Researcher: The target is a bacterial protein containing a Protein NO VEIN C-terminal domain, and this sequence may be just one domain of it: MEEAMRYERKRGWIPEDVSAEDRGFDILSRHPESGTVRFIEVKGRAGVGPVALTSNEYKTAERLRTDYWLYAVFDCATTPRLLPLQDPVRLSWEPIVQIEHYRIEPQQLGGGT

The starting binder is a nanobody: QVQLVESGGALVQPGGSLRLSCAASGFTSDDYEVRWYRQAPGKEREWVAGIIRFINYTSYEDSVKGRFTISRDDARNTVYLQMNSLKPEDTAVYYCAKIEYFPGLGSIEYWGQGTQVTVSS

The predicted pose of the binder on its target:
Amino acid sequence: MEEAMRYERKRGWIPEDVSAEDRGFDILSRHPESGTVRFIEVKGRAGVGPVALTSNEYKTAERLRTDYWLYAVFDCATTPRLLPLQDPVRLSWEPIVQIEHYRIEPQQLGGGT
Amino acid sequence: QVQLVESGGALVQPGGSLRLSCAASGFTSDDYEVRWYRQAPGKEREWVAGIIRFINYTSYEDSVKGRFTISRDDARNTVYLQMNSLKPEDTAVYYCAKIEYFPGLGSIEYWGQGTQVTVSS
């Protein structure tokens, strides 16, 4: 978070942390003259490795396209490196599937529903 | 095919108040931003305030913070700019712009024609 906020201020933009709610991004950054906006999701890792978006973040990126940015921050514990990625849904993402439940249909129980 | 019409511009004394309206005609999207801009004589157009509907977020340029308030009325497809404690340096043509987002298609930007605000004694 702090690294991304610093990066935006160095670019001359006005960032605000809006991550308190599940909006699908963390920072709203506005250019002070043109009024244009970047919707920024920040993902950090202690080392270089895979970056994941939640379903809500991915869908928000699909809605906003070129206005949505992914700021990947690697090596957060040592020397942070920030990689800004515009319109991240244009990249090759693989869905992560987790088994939340196992389901059995009523017919297999011998009872009806 | 969205059309924007600004209204509410007038001549007002320093310290006075005005409310500008930006009314949209045509169909609307829930995924939009409205920005107010102003252009004083001989100056570049500058951003003043913005409202982002789908996250209910408002922001203001520093010189108008605490004096200007942006709001919306979805039933009327209208965004308002309430301007209080007006100063001569607020004199400008005020424009609204609407940015509508369409999933998979990107965004479309629409502009109004402007409304004149004059603050003088």

Where does it sit?

Modeller: On a strand surface carrying the target's Glu16, Leu28, Arg30 and Phe39, together with helix residues Glu62, Arg63 and Leu64 and nearby loops. Numbering is sequential along each chain, not an antibody scheme. All structures and binding effects here are predictions, so experiments might show otherwise.

Researcher: The first trial puts methionine in place of Phe54 and arginine in place of Tyr57, in the binder's CDR2. Phe54 rests against target Phe39 and Leu64, while Tyr57 touches target Leu28 and hydrogen-bonds to Glu16. Does this hurt or help binding?

Modeller: It is predicted to hurt, so the start remains the running best. No reliable pose emerges, but two flexible chains may cover this hydrophobic patch less well than two rings.

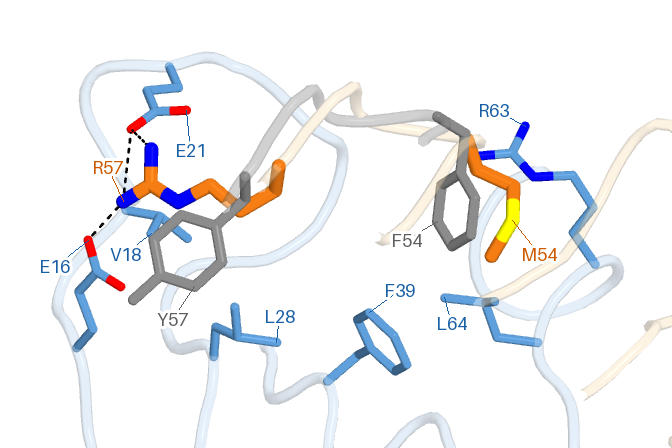
Methionine and arginine replace binder Phe54 and Tyr57 near target Glu16, Leu28, Phe39 and Leu64, with old side chains gray, new ones orange and target residues blue. Dashes in these pictures mark polar contacts in a single prediction; the discussion ignores those that don't recur across predictions.

Researcher: Next is tyrosine in place of both Phe54 and the binder's Glu33, which forms a salt bridge with target Arg30. How does the interaction change?

Modeller: It is predicted to diminish, and the binder's placement becomes uncertain. The cost could come from removing the charge, adding bulk or bringing a hydroxyl onto a greasy surface.

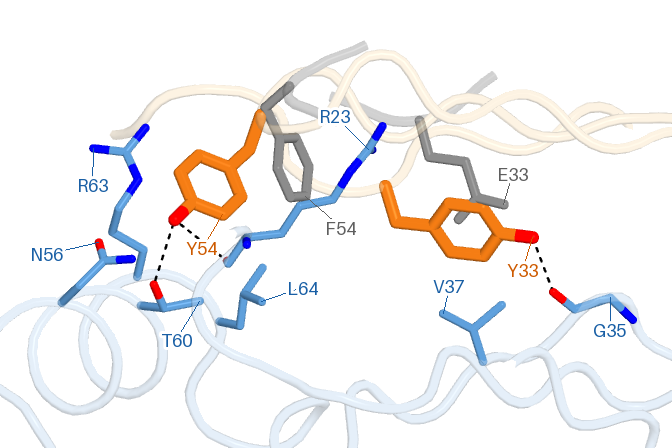
Tyrosines replace binder Glu33 and Phe54 near target Val37, Arg63 and Leu64.

Researcher: What is the impact of leucine in place of Ile55, which lies against target Arg23 and Phe25, with phenylalanine in place of Tyr57?

Modeller: Negative, most likely, with no dependable pose. Phenylalanine lacks the hydroxyl for bonding to target Glu16, and leucine branches differently, so either might matter.

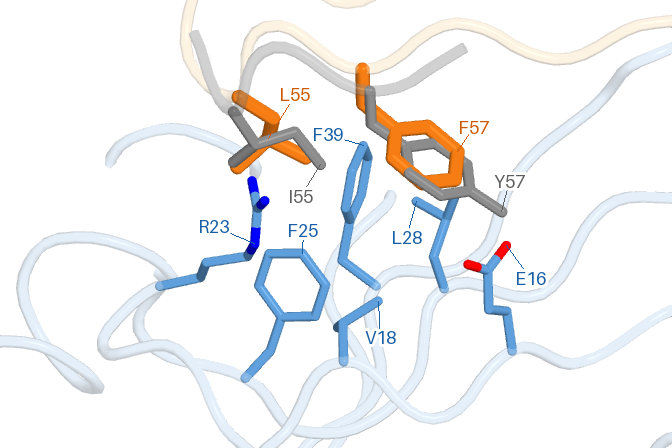
Leucine and phenylalanine replace binder Ile55 and Tyr57 near target Glu16, Arg23, Phe25 and Leu28.

Researcher: In CDR1, take lysine in place of Asp31 and phenylalanine in place of Arg35. Asp31 pairs with target Arg63, and Arg35 hydrogen-bonds to the target's Gly35 backbone, close to the like charge of Arg30. Is stronger binding likely?

Modeller: No, it probably weakens. The new contacts are unresolved, but lysine may repel target Arg63, and phenylalanine's ring cannot make that hydrogen bond.

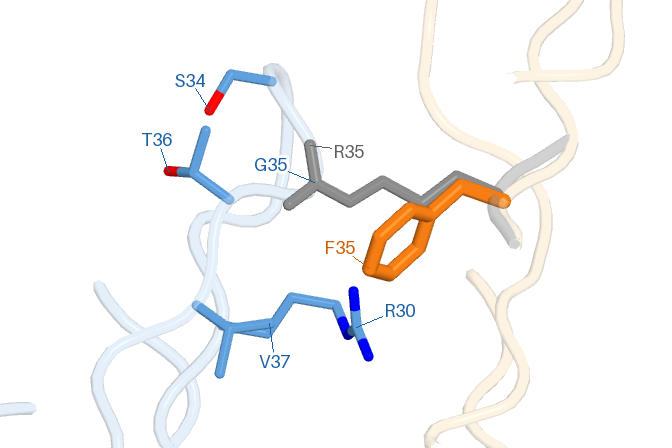
Phenylalanine replaces binder Arg35, overlaid on the earlier pose near target Arg30 and Gly35.

Researcher: Would lysine in place of Arg35, with glutamate in place of Ser59, compromise or tighten the hold? Ser59 hydrogen-bonds to target Arg30.

Modeller: It would likely compromise it. No convincing pose supports a new salt bridge to target Arg30. Glutamate may be too large there, or lysine may not reproduce arginine's bonding geometry.

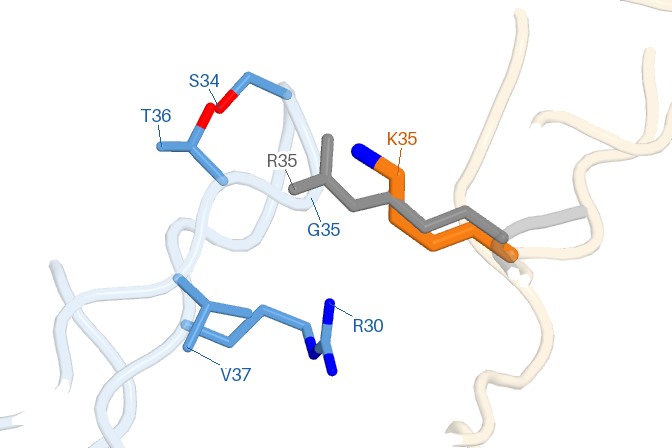
Lysine replaces binder Arg35 near target Arg30, Ser34 and Gly35.

Researcher: Classify leucine in place of Arg35 with asparagine in place of Pro103, a CDR3 residue that grazes target Glu62: enhancing, neutral or detrimental?

Modeller: Detrimental to predicted affinity, with the pose unsettled. Arg35 may be useful despite the nearby positive charge, although each of its replacements comes with another mutation.

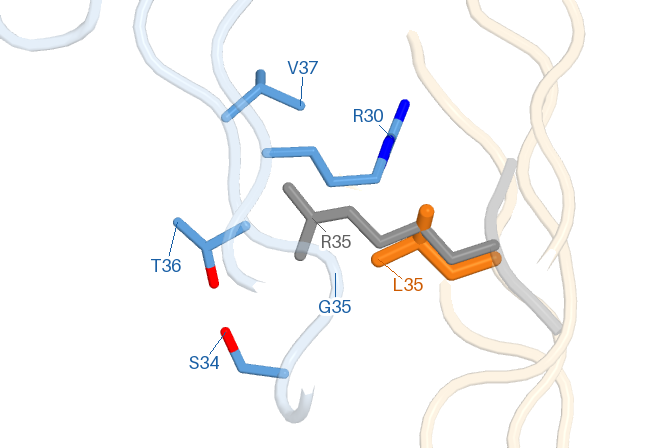
Leucine replaces binder Arg35 near target Arg30, Gly35 and Val37.

Researcher: Now tyrosine in place of Phe102, which has no lasting target contact, and serine in place of Pro103. Does that hurt or help?

Modeller: It helps predicted binding, and both mutations enter the running best. Tyr102 only brushes target Arg63, and Ser103 brushes target Arg63 and Arg65. The binder's Tyr57 and Tyr101 gain packing against target Val18 and Phe39 respectively, though Tyr101 loses its hydrogen bond to target Asp67 and Arg35 its packing on target Gly35. Perhaps the loop settles differently without proline.

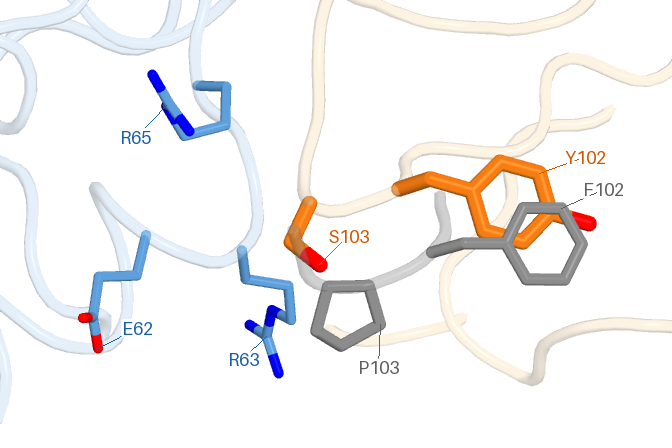
Tyrosine and serine replace binder Phe102 and Pro103 near target Glu62, Arg63 and Arg65.

Researcher: How is the interaction altered by phenylalanine in place of Tyr57 and arginine in place of Tyr101? Tyr57 still bonds to target Glu16, and Tyr101 lies against target Phe39, Leu64 and Asp67.

Modeller: It is expected to diminish, and no trustworthy pose results. Arginine could in principle pair with target Asp67 but may suit its hydrophobic neighbours poorly. Tyr57's missing hydroxyl is again a suspect.

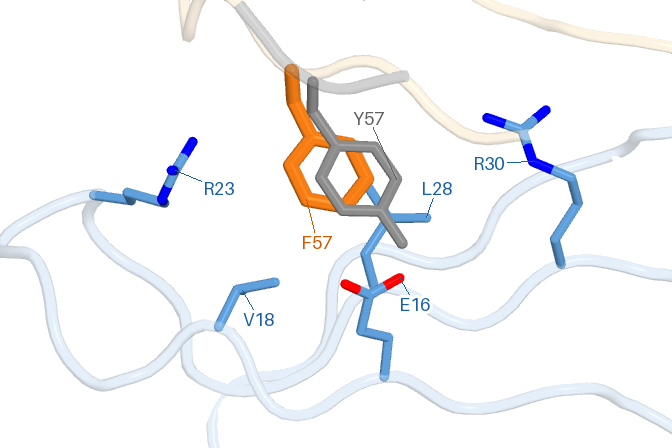
Phenylalanine replaces binder Tyr57 near target Glu16, Val18, Leu28 and Arg30.

Researcher: How would you describe methionine in place of Asp31 and glutamine in place of the binder's Glu33? The old residues form salt bridges with target Arg63 and Arg30 respectively.

Modeller: Strongly positive, most likely, and this becomes the running best. Met31 lies against target Arg63 and Leu64, while Gln33 lightly touches target Val37, Phe39 and Asp67. The binder's Ser29 and Asp30 take up a hydrogen bond and a salt bridge with target Arg63, although its Trp47 and Tyr57 lose hydrogen bonds to target Glu33 and Glu16. Plausibly, methionine adds nonpolar cover while its neighbours satisfy the arginine's charge, but neither mutation can be credited alone.

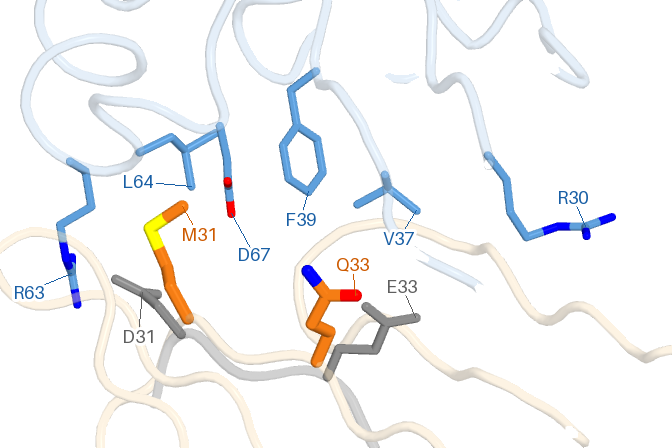
Methionine and glutamine replace binder Asp31 and Glu33 near target Arg30, Phe39, Arg63 and Leu64.

Researcher: Is valine in place of Ile52, with glutamate in place of Ser59, likely to strengthen binding? Ile52 now contacts target Leu28 and Phe39, and Ser59 sits against target Arg30.

Modeller: No, it probably weakens it greatly, leaving no reliable pose. Valine may underfill the hydrophobic contact, and glutamate again brings no evident benefit despite its complementary charge.

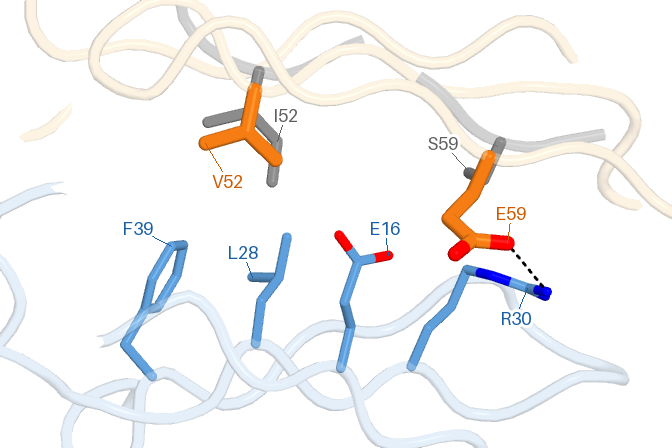
Valine and glutamate replace binder Ile52 and Ser59 near target Leu28, Arg30 and Phe39.

Researcher: Consider methionine in place of Phe54 and leucine in place of Tyr57. Phe54 covers target Phe25, Phe39 and Leu64, while Tyr57 touches target Glu16 and Leu28 and hydrogen-bonds to Arg30. What happens to the hold?

Modeller: It is likely to be severely compromised. The new contacts cannot be placed, but both replacements are hydrophobic, which suggests that ring shape or the hydroxyl matters beyond greasiness.

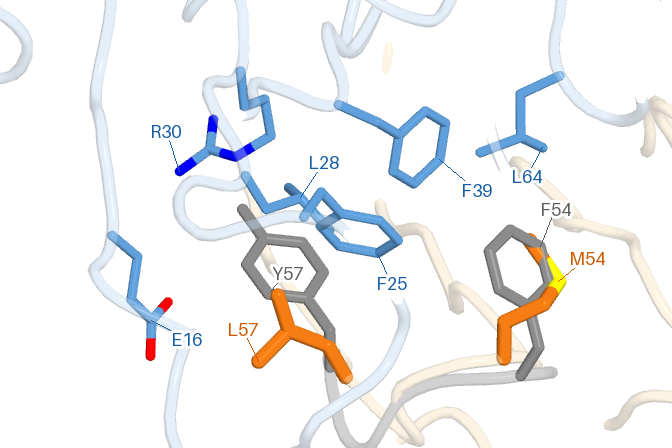
Methionine and leucine replace binder Phe54 and Tyr57, overlaid on the earlier pose near target Phe25, Leu28, Arg30 and Phe39.

Researcher: Classify asparagine in place of Arg53 with isoleucine in place of Leu105. Neither old residue consistently touches the target.

Modeller: Enhancing for predicted affinity, and both join the running best. Asn53 still has no consistent contact, and Ile105 just grazes target Glu62 and Arg65. However, the backbone of binder Gly104 now hydrogen-bonds to both of those residues, and Tyr57 gains packing against target Arg30. Binder Met31 loses contact with target Leu64, and binder Tyr37 its bond to target Ser34. The benefit may be indirect, through a better-seated CDR3 or less positive charge near an arginine-rich site.

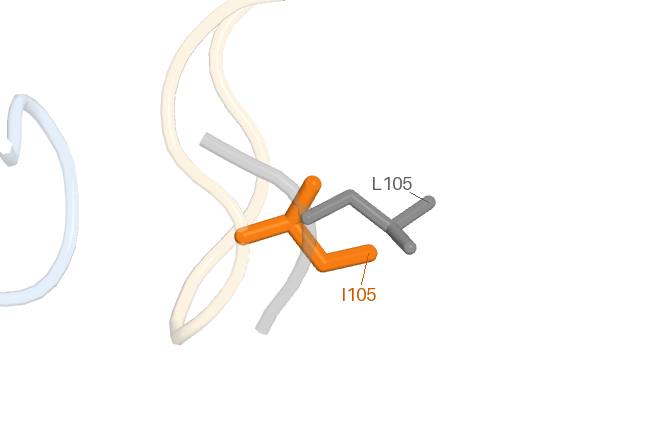
Isoleucine replaces binder Leu105, with no target residue close enough to be drawn.

Researcher: Does aspartate in place of Ser29, with isoleucine in place of Tyr101, hurt or help? Ser29 and the Tyr101 backbone both hydrogen-bond to target Arg63. Tyr101 also lies against target Arg63 and Leu64, and again bonds to Asp67.

Modeller: It hurts predicted binding badly. Asp29 makes no lasting contact. Ile101 touches target Leu64, Arg65 and Asp67 but makes neither hydrogen bond, and binder Asp30 and Met31 let go of target Arg63. A short, branched chain probably cannot replace tyrosine's reach and polar tip, though Asp29 may share the blame.

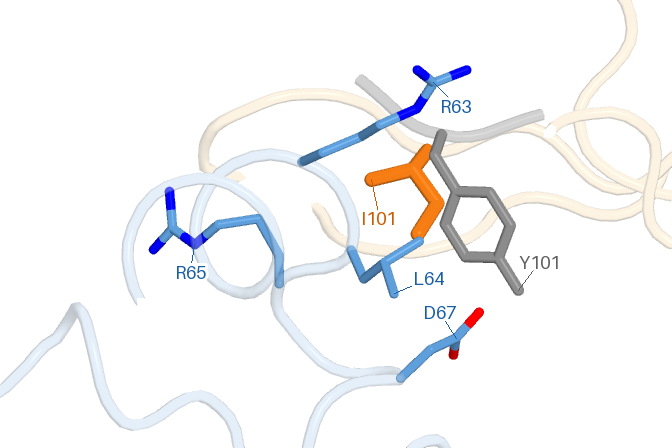
Isoleucine replaces binder Tyr101 near target Arg63, Leu64, Arg65 and Asp67, with the old binder overlaid on the new pose.

Researcher: How does the interaction respond to aspartate in place of Met31 and proline in place of Ser103, both starting residues? Met31 rests on target Arg63, and Ser103 skims target Glu62 and Arg63.

Modeller: The modelled interaction is diminished. Asp31 regains its salt bridge to target Arg63, but binder Ser29 and Asp30 lose their bonds to it. Pro103 skims the same residues as serine. Either methionine's nonpolar bulk or serine's flexibility may be missed.

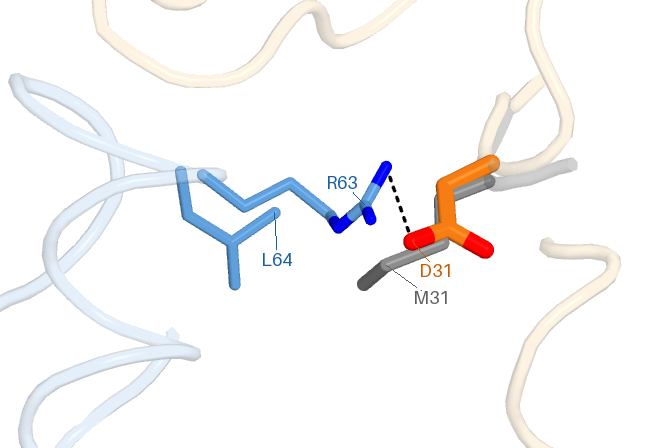
Aspartate replaces binder Met31 near target Arg63 and Leu64.

Researcher: What is the impact of glutamine in place of Arg35 and methionine in place of Tyr101? Arg35 still bonds to target Gly35, and Tyr101 spans target Arg63, Leu64 and Asp67.

Modeller: Strongly negative, most likely, with no credible pose. Glutamine may fall short of the target's backbone, and methionine has no hydroxyl to offer target Asp67.

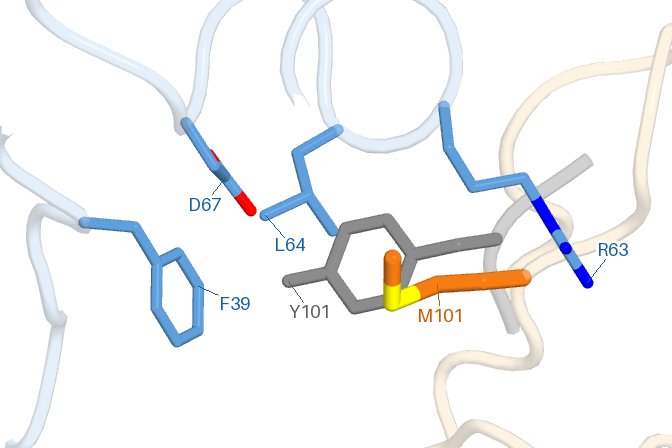
Methionine replaces binder Tyr101, overlaid on the earlier pose near target Phe39, Arg63, Leu64 and Asp67.

Researcher: Is glutamate in place of Asp30, with arginine in place of Ser103, likely to strengthen binding? Asp30 pairs with target Arg63, while Ser103 makes only glancing contact.

Modeller: No, it is probably neutral, and the running best stays. Glu30 has no lasting contact, Arg103 merely brushes target Glu62 and Arg63, and binder Ser29 loses its hydrogen bond. That suggests these two polar links to target Arg63 contribute little, unless arginine somehow compensates.

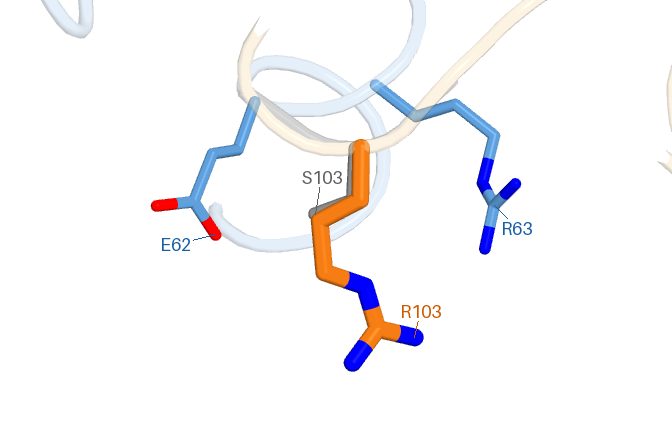
Arginine replaces binder Ser103 near target Glu62 and Arg63.

Researcher: Would leucine in place of Ile52 and threonine in place of Tyr101 compromise or tighten the hold? Ile52 touches target Leu28 and Phe39, and Tyr101 bonds to target Arg63 and Asp67.

Modeller: They would likely compromise it greatly. Leu52 keeps target Phe39 but loses Leu28. Thr101 touches target Arg63 and Leu64 without either hydrogen bond, and binder Phe54 comes off target Leu64. Binder Ser107 picks up a bond to target Asp67, apparently too little to offset the thinner packing.

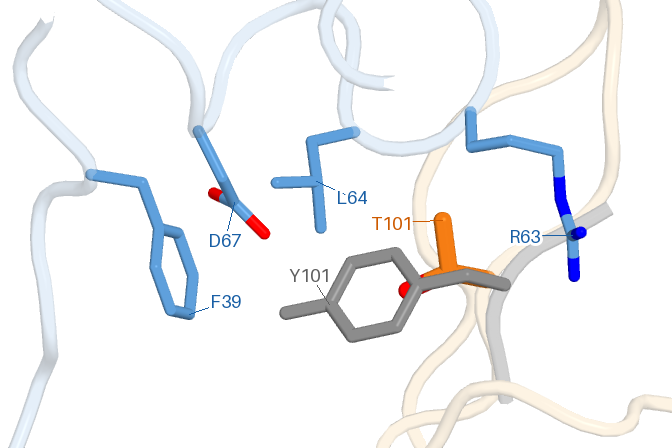
Threonine replaces binder Tyr101 near target Phe39, Arg63, Leu64 and Asp67.

Researcher: Which design is best overall?

Modeller: The one carrying Met31, Gln33, Asn53, Tyr102, Ser103 and Ile105. Its predicted binding is far better than the start's, with moderate confidence in the interface. Its sequence is: QVQLVESGGALVQPGGSLRLSCAASGFTSDMYQVRWYRQAPGKEREWVAGIINFINYTSYEDSVKGRFTISRDDARNTVYLQMNSLKPEDTAVYYCAKIEYYSGIGSIEYWGQGTQVTVSS

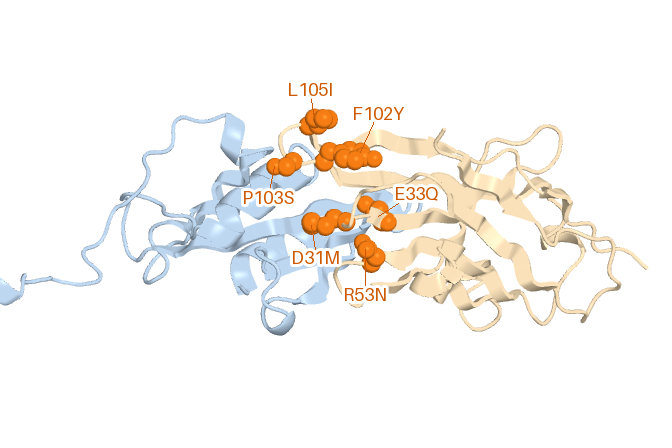
The final complex shows the target in pale blue and the binder in pale orange, with side chains that differ from the start as orange spheres.

Researcher: What does this target want from a binder?

Modeller: The predictions favor hydrophobic and aromatic cover of target Phe25, Leu28, Phe39 and Leu64, supplied by binder Ile52, Phe54, Ile55 and Tyr57. They favor tyrosine at binder position 101, with a ring for target Arg63 and Leu64 and a hydroxyl for Asp67. Around target Arg30 and Gly35, they retain the binder's long Arg35, aromatic Trp47 and small Ser59. They also prefer uncharged Met31 and Gln33 together, and a CDR3 whose Gly104 backbone reaches target Glu62 and Arg65.

Because the mutations come in pairs, individual preferences remain inferences. Still, the predictions argue against removing the rings at binder positions 54, 57 and 101, reshaping Ile52 or Ile55, replacing Arg35, or adding acidic residues simply because a target arginine is nearby.